Researcher: The target is a Cyanovirin-N domain-containing protein from Sordariales.

Target sequence: MQLLTISRWVAAVPALATAVTAYGNFSHTCQDIELVKTDVRATCLDETAAILYTNELDLNLCVGLDQTTAQLKWELLGKFSLYCVNCALAWIPAPLLTCSCAPLAGGNANNATLNLDDGVGNSNGTLTCRTGQGFPVSKPKRST

Starting minibinder sequence: DRELFARALASYSEEQLELIAEHPEEYAEQLRRMFKRFGGPNGEKLKQFRKAFKKNPALAEELLRRIA

Structure prediction before any mutation:
């Protein structure tokens, strides 16, 4: 079993690496990135780089609060806005979601951050996270 | 506008469709927001919606019931 682990890893790694590019680094192909309530809004290039789509992704679908550490985390239907207020985007060095968050059990609110480039991607002009999909908010435009 | 609506519906991955089936209430809220931005559910948008979910018609009707 242990001897075959190395071979199994090599075969699996290339396939997983290809799939991972679908859920991250949206800031590389999107512009005008802003936070609108619980949504990230951005204007993103489609796969041809000829058309820009403006859409909003509700981060409640994929961001939650770690109830032990009071830190933002990627979480299936995490509904971070149940625990967090005063959210904003900070831009150094990436689009950081920054909120004042308190666990359900209570206590003082803590500053929590999450790098959105770690889990928000651009799929052919549409913002995505593993569990969520952006929806368009305006007509598409030509990038040139 | 109908092309944007159809494009958004076609973007769901197979994994996301499975998650929608497991959590219809939460995704119904997101879909309700999307319908509202396109002027609410109407005959054409309902047709496009049912087409996007044709592999699971029961899920499509459950979501539409919750959206209303």
């Amino acid at each position: 079993m242990q001897l075959l682990t190395i071979s199994r890893w090599v075969a699996a790694v290339p396939a997983l690496a290809t799939a991972v590019t679908a859920y991250g680094n949206f800031s590389h192909t999107c512009q005008d990135i802003e936070l609108v309530k619980t949504d990230v809004r951005a204007t993103c290039l489609d796969e041809t780089a000829a058309i820009l789509y403006t859409n909003e992704l509700d981060l409640n679908l994929c961001v939650g609060l770690d109830q032990t550490t009071a830190q933002l985390k990627w979480e299936l239907l995490g509904k971070f806005s149940l625990y967090c207020v005063n959210c904003a985007l900070a831009w150094i060095p990436a689009p950081l979601l920054t909120c004042s968050c308190a666990p359900l059990a209570g206590g003082n609110a803590n500053n929590a951050t999450l790098n959105l480039d770690d889990g928000v991607g651009n799929s052919n002009g549409t913002l995505t996270c593993r569990t969520g999909q952006g929806f368009p908010v305006s007509k598409p435009k030509r990038s040139t | 506008d109908r092309e944007l609506f159809a494009r958004a519906l076609a973007s769901y991955s197979e994994e996301q469709l499975e998650l929608i089936a497991e959590h219809p209430e939460e995704y119904a809220e997101q879909l309700r927001r999307m319908f509202k931005r396109f002027g609410g559910p109407n005959g054409e948008k309902l047709k496009q919606f049912r087409k996007a979910f044709k592999k699971n018609p029961a899920l499509a009707e459950e979501l539409l019931r919750r959206i209303a």

Modeller: All the structures and outcomes here are model predictions, and none has been checked by experiment.

Researcher: Suppose the first step introduces E26H into the binder. What would happen to its binding?

Modeller: It would probably weaken, so the starting design remains the running best. In the binder's third helix, E26 rests against target L77 and forms a salt bridge with target K79. Histidine has no negative charge to offer that lysine, which may explain the decline, though the variant's position on the target is uncertain.

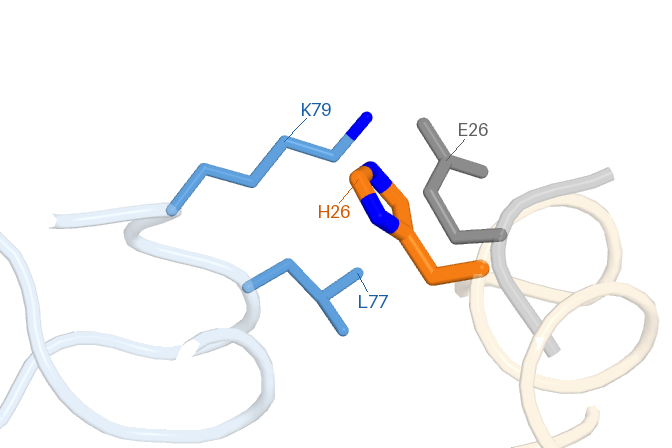
E26H near target L77 and K79, with the old side chain in gray, the new one in orange and target residues in blue. Only one of the repeated predictions is pictured each time, with dashes for its possible hydrogen bonds; the description keeps to bonds found in a majority of the models.

Researcher: How does the Y27V variant bind compared with the running best?

Modeller: Much more weakly, by prediction, and the swap is dropped. Y27, in the same helix, lies against target L77 and hydrogen-bonds to the backbone of target T131. The valine variant cannot be placed reliably, but such a short side chain presumably supplies neither the ring's surface nor its reach.

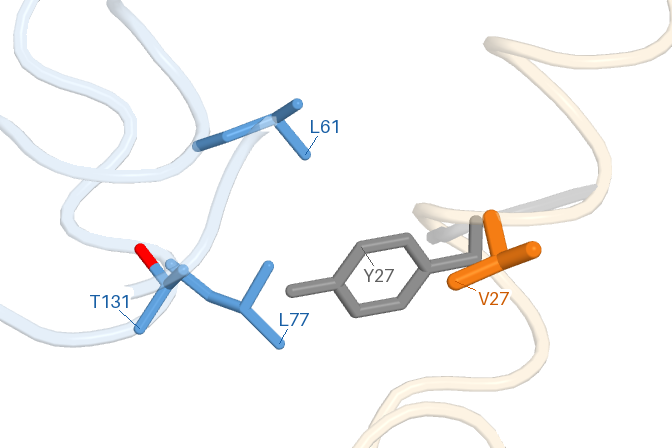
Y27V laid onto the earlier design's pose, with target L61, L77 and T131.

Researcher: Could Y27F give the binder a tighter hold?

Modeller: No, the predicted hold is looser, though the loss is smaller than with valine. Phenylalanine keeps the ring but lacks the hydroxyl that can bond to target T131. Its contacts are uncertain, yet the comparison suggests that both ring and hydroxyl contribute. Y27 stays.

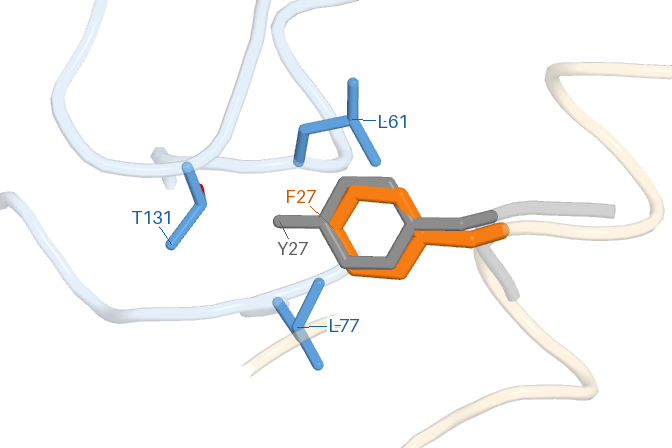
Y27F with target L61, L77 and T131.

Researcher: What would happen if the binder carried H23M?

Modeller: Binding would likely weaken sharply, so H23 is retained. It sits in the loop before the third helix and touches target L77. Methionine would ordinarily suit a leucine neighbour, and no dependable arrangement emerges to show why it fares poorly. Perhaps the compact ring fits better or helps shape the loop.

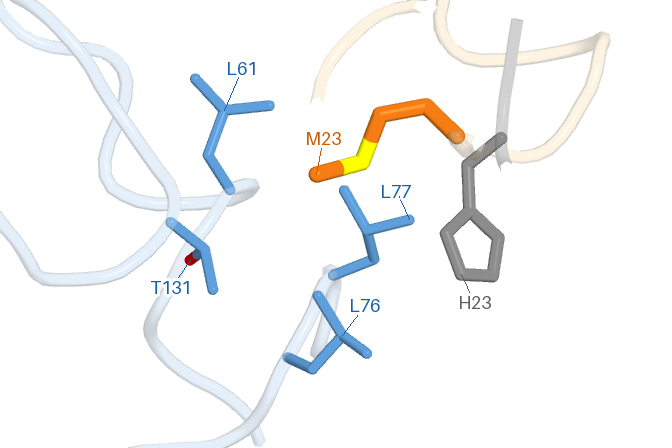
H23M laid onto the earlier design's pose, with target L61, L76, L77 and T131.

Researcher: Describe how R33F compares with the running best.

Modeller: It is predicted to bind more weakly and is set aside. From the third helix, binder R33 forms salt bridges with target D39 and D58. The variant's binding geometry is unclear, but an uncharged ring probably makes a poor partner for those acidic side chains.

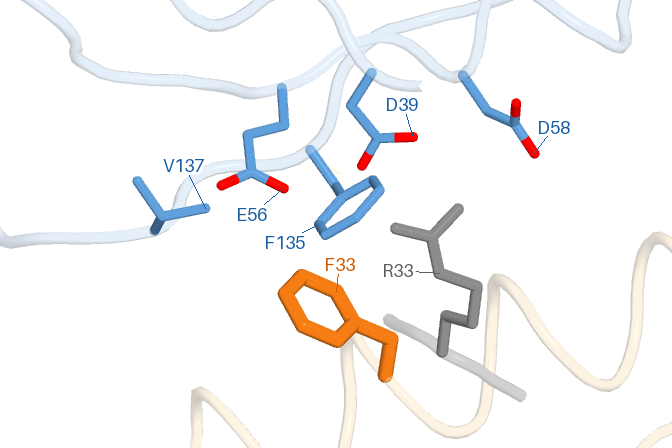
R33F with target D39, E56, D58, F135 and V137.

Researcher: Could Q16P tighten the hold?

Modeller: No, a looser hold is expected, and Q16 stays. This glutamine in the binder's second helix hydrogen-bonds to the target backbone at C129 and G132. Proline's side chain cannot make such bonds and may also disturb the helix. Both are inferences, as the variant has no well-defined placement.

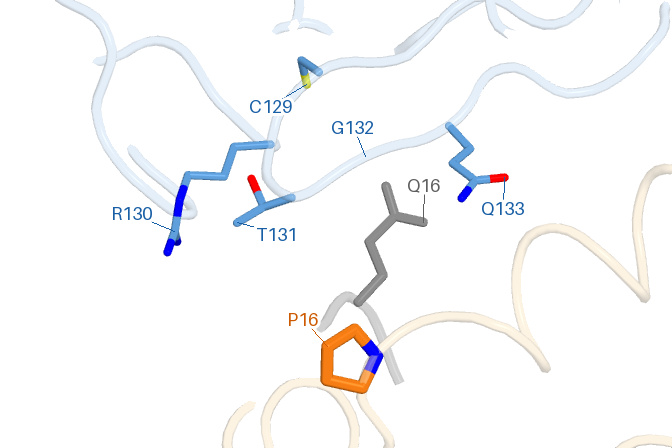
Q16P with target C129, R130, T131, G132 and Q133.

Researcher: Suppose the next step is L4Y. What happens to binding?

Modeller: It would probably weaken, leaving the running best unchanged. L4, in the binder's first helix, nestles against target Y53, P136 and P140. Those rings offer a largely nonpolar surface that suits leucine. Tyrosine may be too bulky or polar there, although its position is too uncertain to tell.

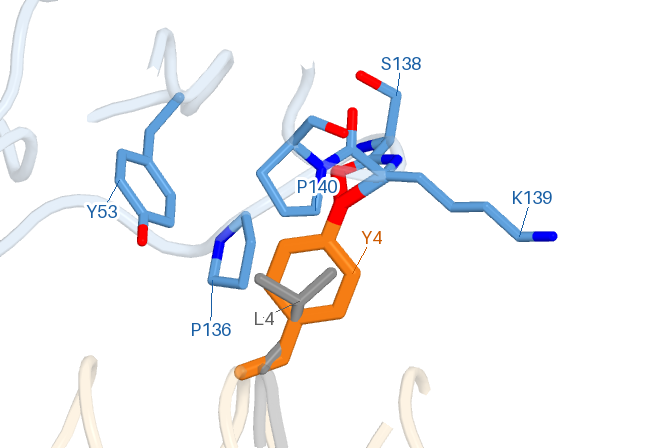
L4Y with target Y53, P136, S138, K139 and P140.

Researcher: How does S13T bind relative to the running best?

Modeller: It is predicted to bind more tightly and becomes the new running best. Position 13 lies in the loop between the binder's first two helices, and serine and threonine alike only graze target Y23. The contacts therefore do not explain the gain. Threonine's extra methyl group might steady the loop.

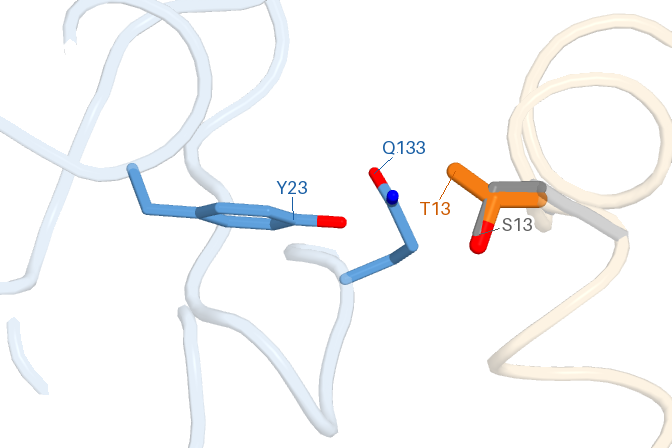
S13T with target Y23 and Q133.

Researcher: With T13 in place, could Y27K strengthen the hold?

Modeller: No, the computed hold is far looser, so the swap is discarded. Binder Y27 now lies against target L61, L77 and T131 and still bonds to the T131 backbone. The lysine variant's placement is unresolved, but a flexible, charged chain seems ill suited to those leucines. As with valine, losing the ring goes with a large decline.

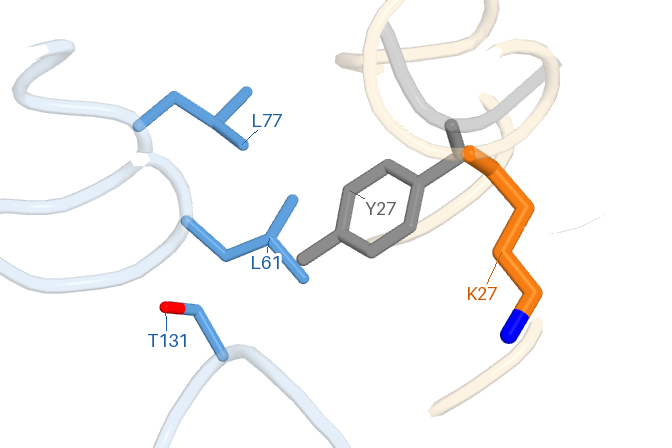
Y27K laid onto the earlier design's pose, with target L61, L77 and T131.

Researcher: What would Q30Y do to binding?

Modeller: It would likely weaken it, and the swap is not kept. In this running best, Q30 on the third helix touches target L61. Tyrosine keeps that contact, reaches target D58 and F135, and hydrogen-bonds to the backbone of target Q133. However, binder Y27 stops resting against target T131. The large ring may crowd its neighbours, so added contacts need not mean a better fit.

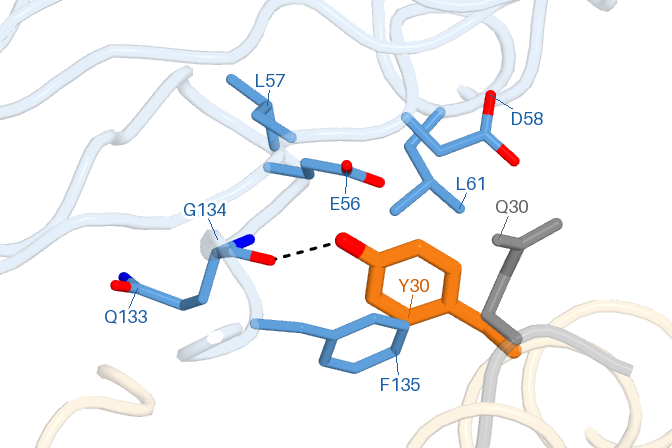
Q30Y with target E56, L57, D58, L61, Q133, G134 and F135.

Researcher: Describe the L4R variant against the running best.

Modeller: Its predicted binding is much weaker, so L4 remains. No trustworthy arrangement is found for it. Arginine would bring a long, charged side chain to where leucine meets target Y53, P136 and P140. Together with the tyrosine result, this suggests that the patch prefers a modest, nonpolar partner.

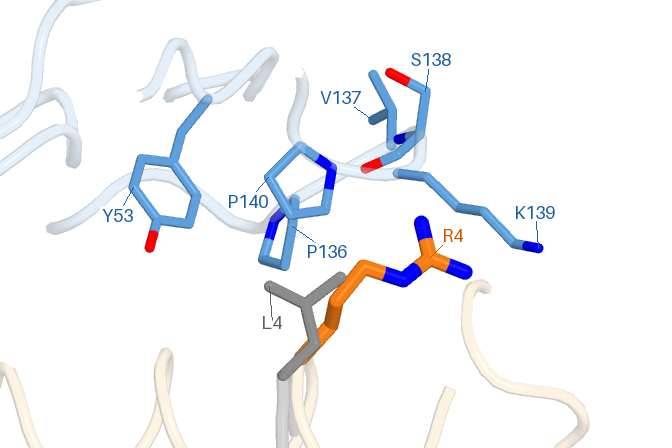
L4R with target Y53, P136, V137, S138, K139 and P140.

Researcher: Could R7Q give a firmer hold?

Modeller: No, the model gives a looser one, and R7 stays. From the first helix, this arginine lies along target Y53 and hydrogen-bonds to the backbone of target N124. Glutamine only brushes those residues, probably because it is shorter. Binder Q16 also loses a hydrogen bond to the backbone of target R130.

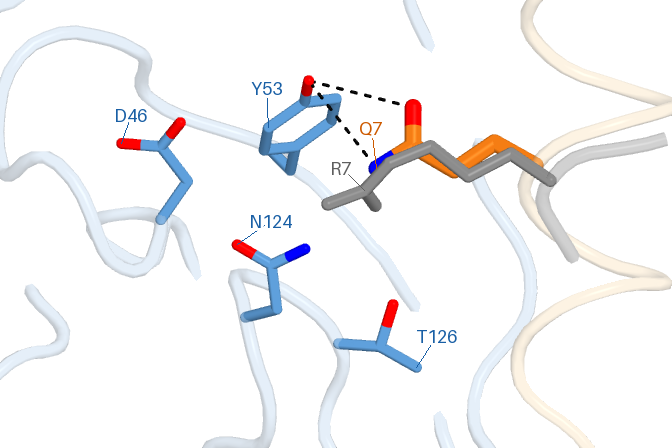
R7Q with target D46, Y53, N124 and T126.

Researcher: Suppose the binder takes L46I. What follows?

Modeller: Binding would likely improve, and this becomes the running best, with T13 retained. Neither leucine nor isoleucine at this site in the fourth helix makes lasting contact with the target. Elsewhere, binder H23 gains contact with target L76, while binder Y27 no longer leans on target T131. The benefit may be indirect, through a shift in how the binder's helices fit together.

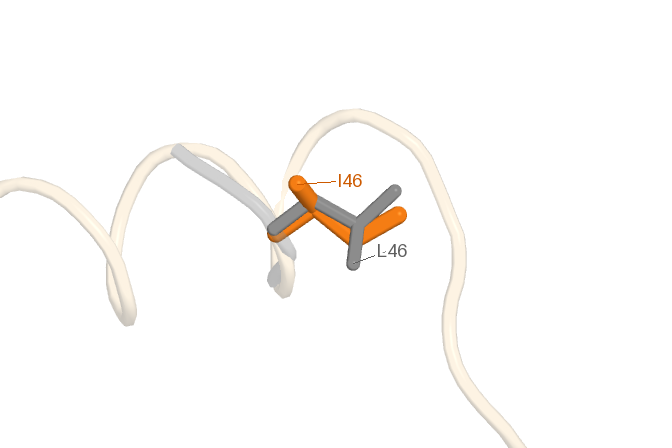
L46I, with no target residue close enough to be drawn.

Researcher: How does R33W compare with that running best?

Modeller: It is expected to bind far more weakly and is left out. Like phenylalanine, tryptophan cannot replace binder R33's salt bridges with target D39 and D58. Its greater bulk might add to the cost, though the modelled complex is too uncertain to show that.

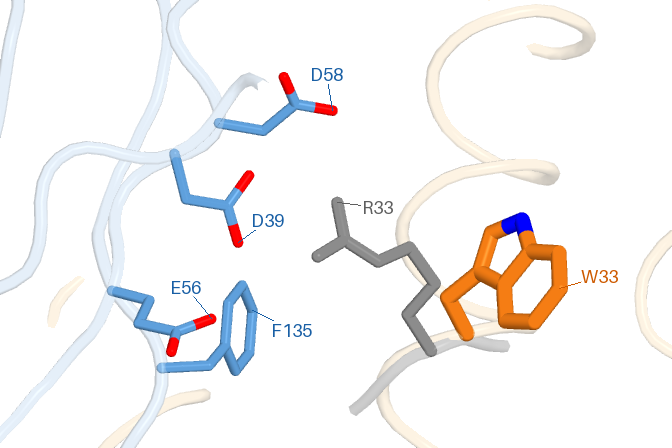
R33W with target D39, E56, D58 and F135.

Researcher: Could Q30N give the binder a tighter hold?

Modeller: Yes, a tighter hold is predicted, and N30 joins T13 and I46 in the running best. Just before this step, binder Q30 touches target D58 and L61 and hydrogen-bonds to D58. Asparagine gives up D58, keeps L61 and meets target F135. Tyrosine also reached F135, so that contact alone is an unlikely explanation. A smaller side chain may simply fit this space better.

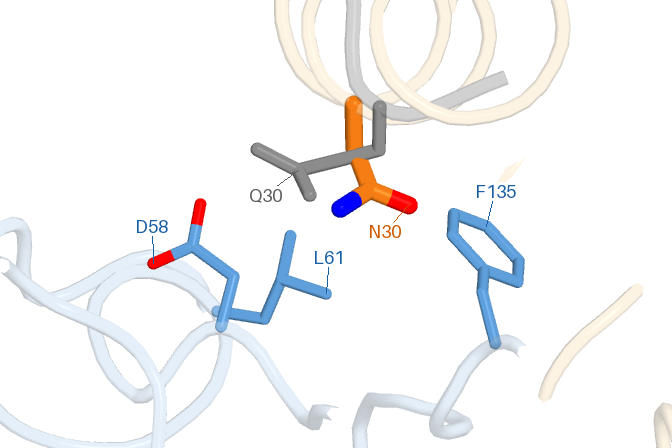
Q30N with target D58, L61 and F135.

Researcher: What would happen with Q16S?

Modeller: Binding would probably fall steeply, so the swap is not carried forward. Binder Q16 now hydrogen-bonds to the backbone of target C129, R130 and G132, and both touches and bonds to target Q133. Serine is polar but probably too short to span that loop. Where the variant would sit is unclear.

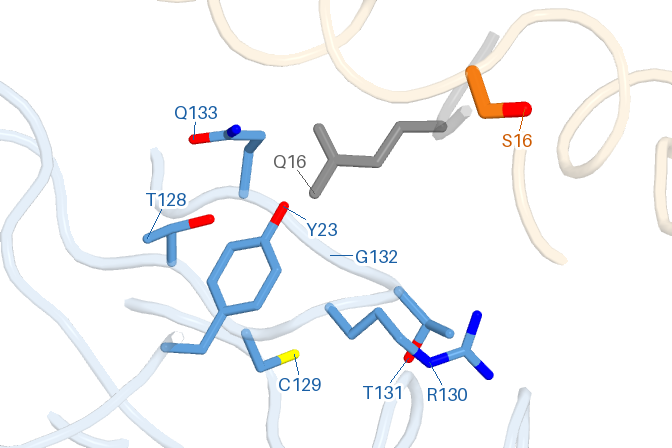
Q16S laid onto the earlier design's pose, with target Y23, T128, C129, R130, T131, G132 and Q133.

Researcher: Describe how Q16L binds compared with the running best.

Modeller: About equally well in the prediction, so the running best keeps Q16. Leucine loses glutamine's hydrogen bonds but settles against target T131 and G132. The binder's backbone bond to target Q133 moves from S11 to A8, and binder R33 takes over from N30 in touching target F135. Nonpolar contact apparently can stand in for the hydrogen bonds. Given the proline and serine results, having enough reach to fill the space may matter more than polarity.

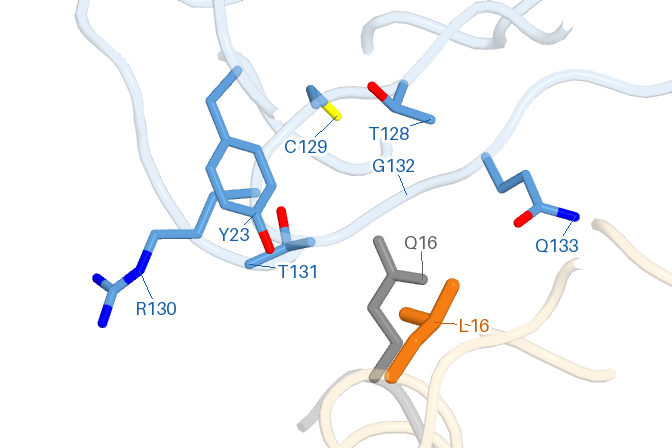
Q16L with target Y23, T128, C129, R130, T131, G132 and Q133.

Researcher: Could Y12N tighten the hold?

Modeller: No, the expected hold is much looser, and Y12 stays. Its ring, in the loop after the binder's first helix, rests against target Q133. Asparagine offers far less surface and might also support the loop less well, but the variant cannot be positioned with any certainty.

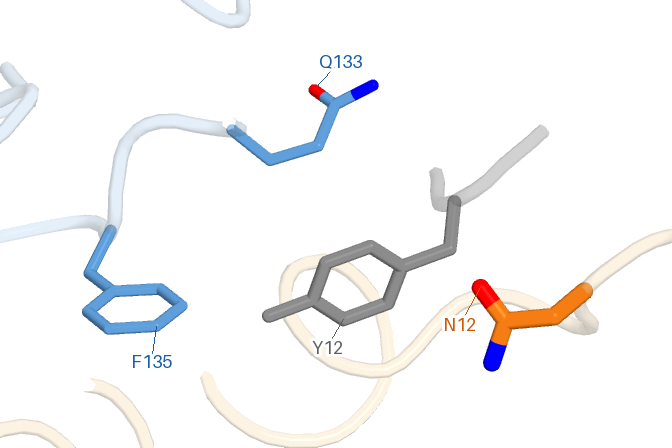
Y12N laid onto the earlier design's pose, with target Q133 and F135.

Researcher: Suppose L4R is introduced now, alongside T13, N30 and I46. What happens?

Modeller: Binding would again likely weaken greatly, and the running best stands. Binder L4 still sits against target Y53, P136 and P140, and the arginine variant again has no reliable placement. The changes elsewhere do not seem to make this patch any more tolerant of a long, charged side chain.

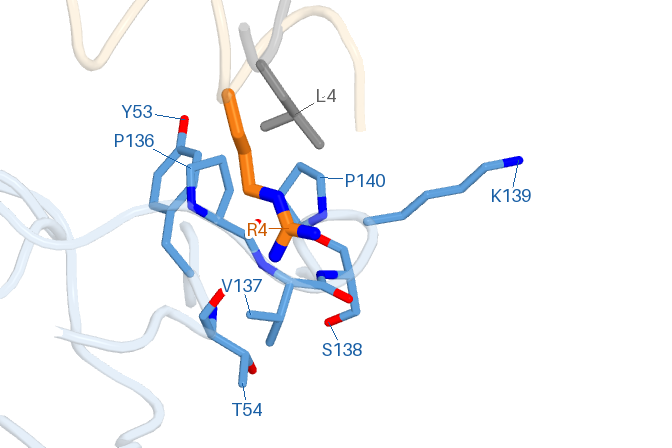
L4R laid onto the earlier design's pose, with target Y53, T54, P136, V137, S138, K139 and P140.

Researcher: Which design is best overall?

Modeller: The one carrying S13T, Q30N and L46I. It is predicted to bind far better than the starting design, and its interface is modelled with confidence.

Final sequence: DRELFARALASYTEEQLELIAEHPEEYAENLRRMFKRFGGPNGEKIKQFRKAFKKNPALAEELLRRIA

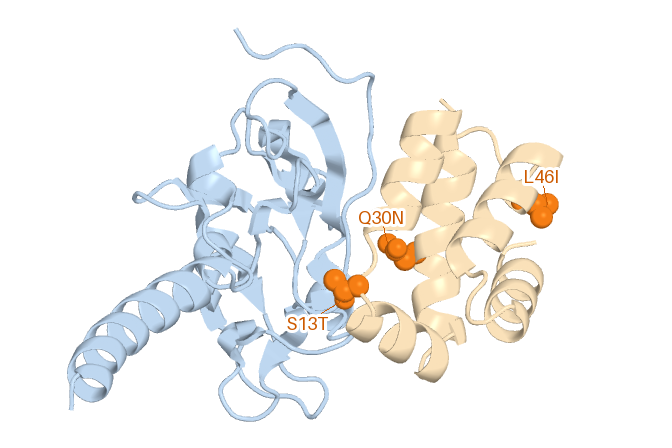
The whole final complex, with the target in pale blue, the binder in pale orange and side chains that differ from the start as orange spheres.

Researcher: What does this target want from a binder?

Modeller: The predictions favor a modest nonpolar side chain at binder position 4, against target Y53, P136 and P140, and a long arginine at 7, reaching target Y53 and N124. Along the target's C129 to Q133 loop, they favor tyrosine at binder position 12 and glutamine or leucine at 16. Around target L61, L76 and L77, they favor binder H23, the compact N30, and Y27, which also bonds to the target T131 backbone.

Charge appears to matter too. Binder R33 pairs with target D39 and D58, and glutamate is preferred to histidine at 26, although its salt bridge with target K79 is absent from the final model. Binder E15 and R37 pair with target R130 and E56, while binder L19, M34 and F38 add nonpolar contact, but no swap probes these positions.

The predictions argue against tyrosine or arginine at binder position 4, shortening 7 or 12, serine or proline at 16, methionine at 23, losing the ring or hydroxyl at 27, and aromatic rings at 30 or 33. The gains they favor are small changes in shape: asparagine at 30 within the interface, threonine at 13 on its edge and isoleucine at 46 away from it.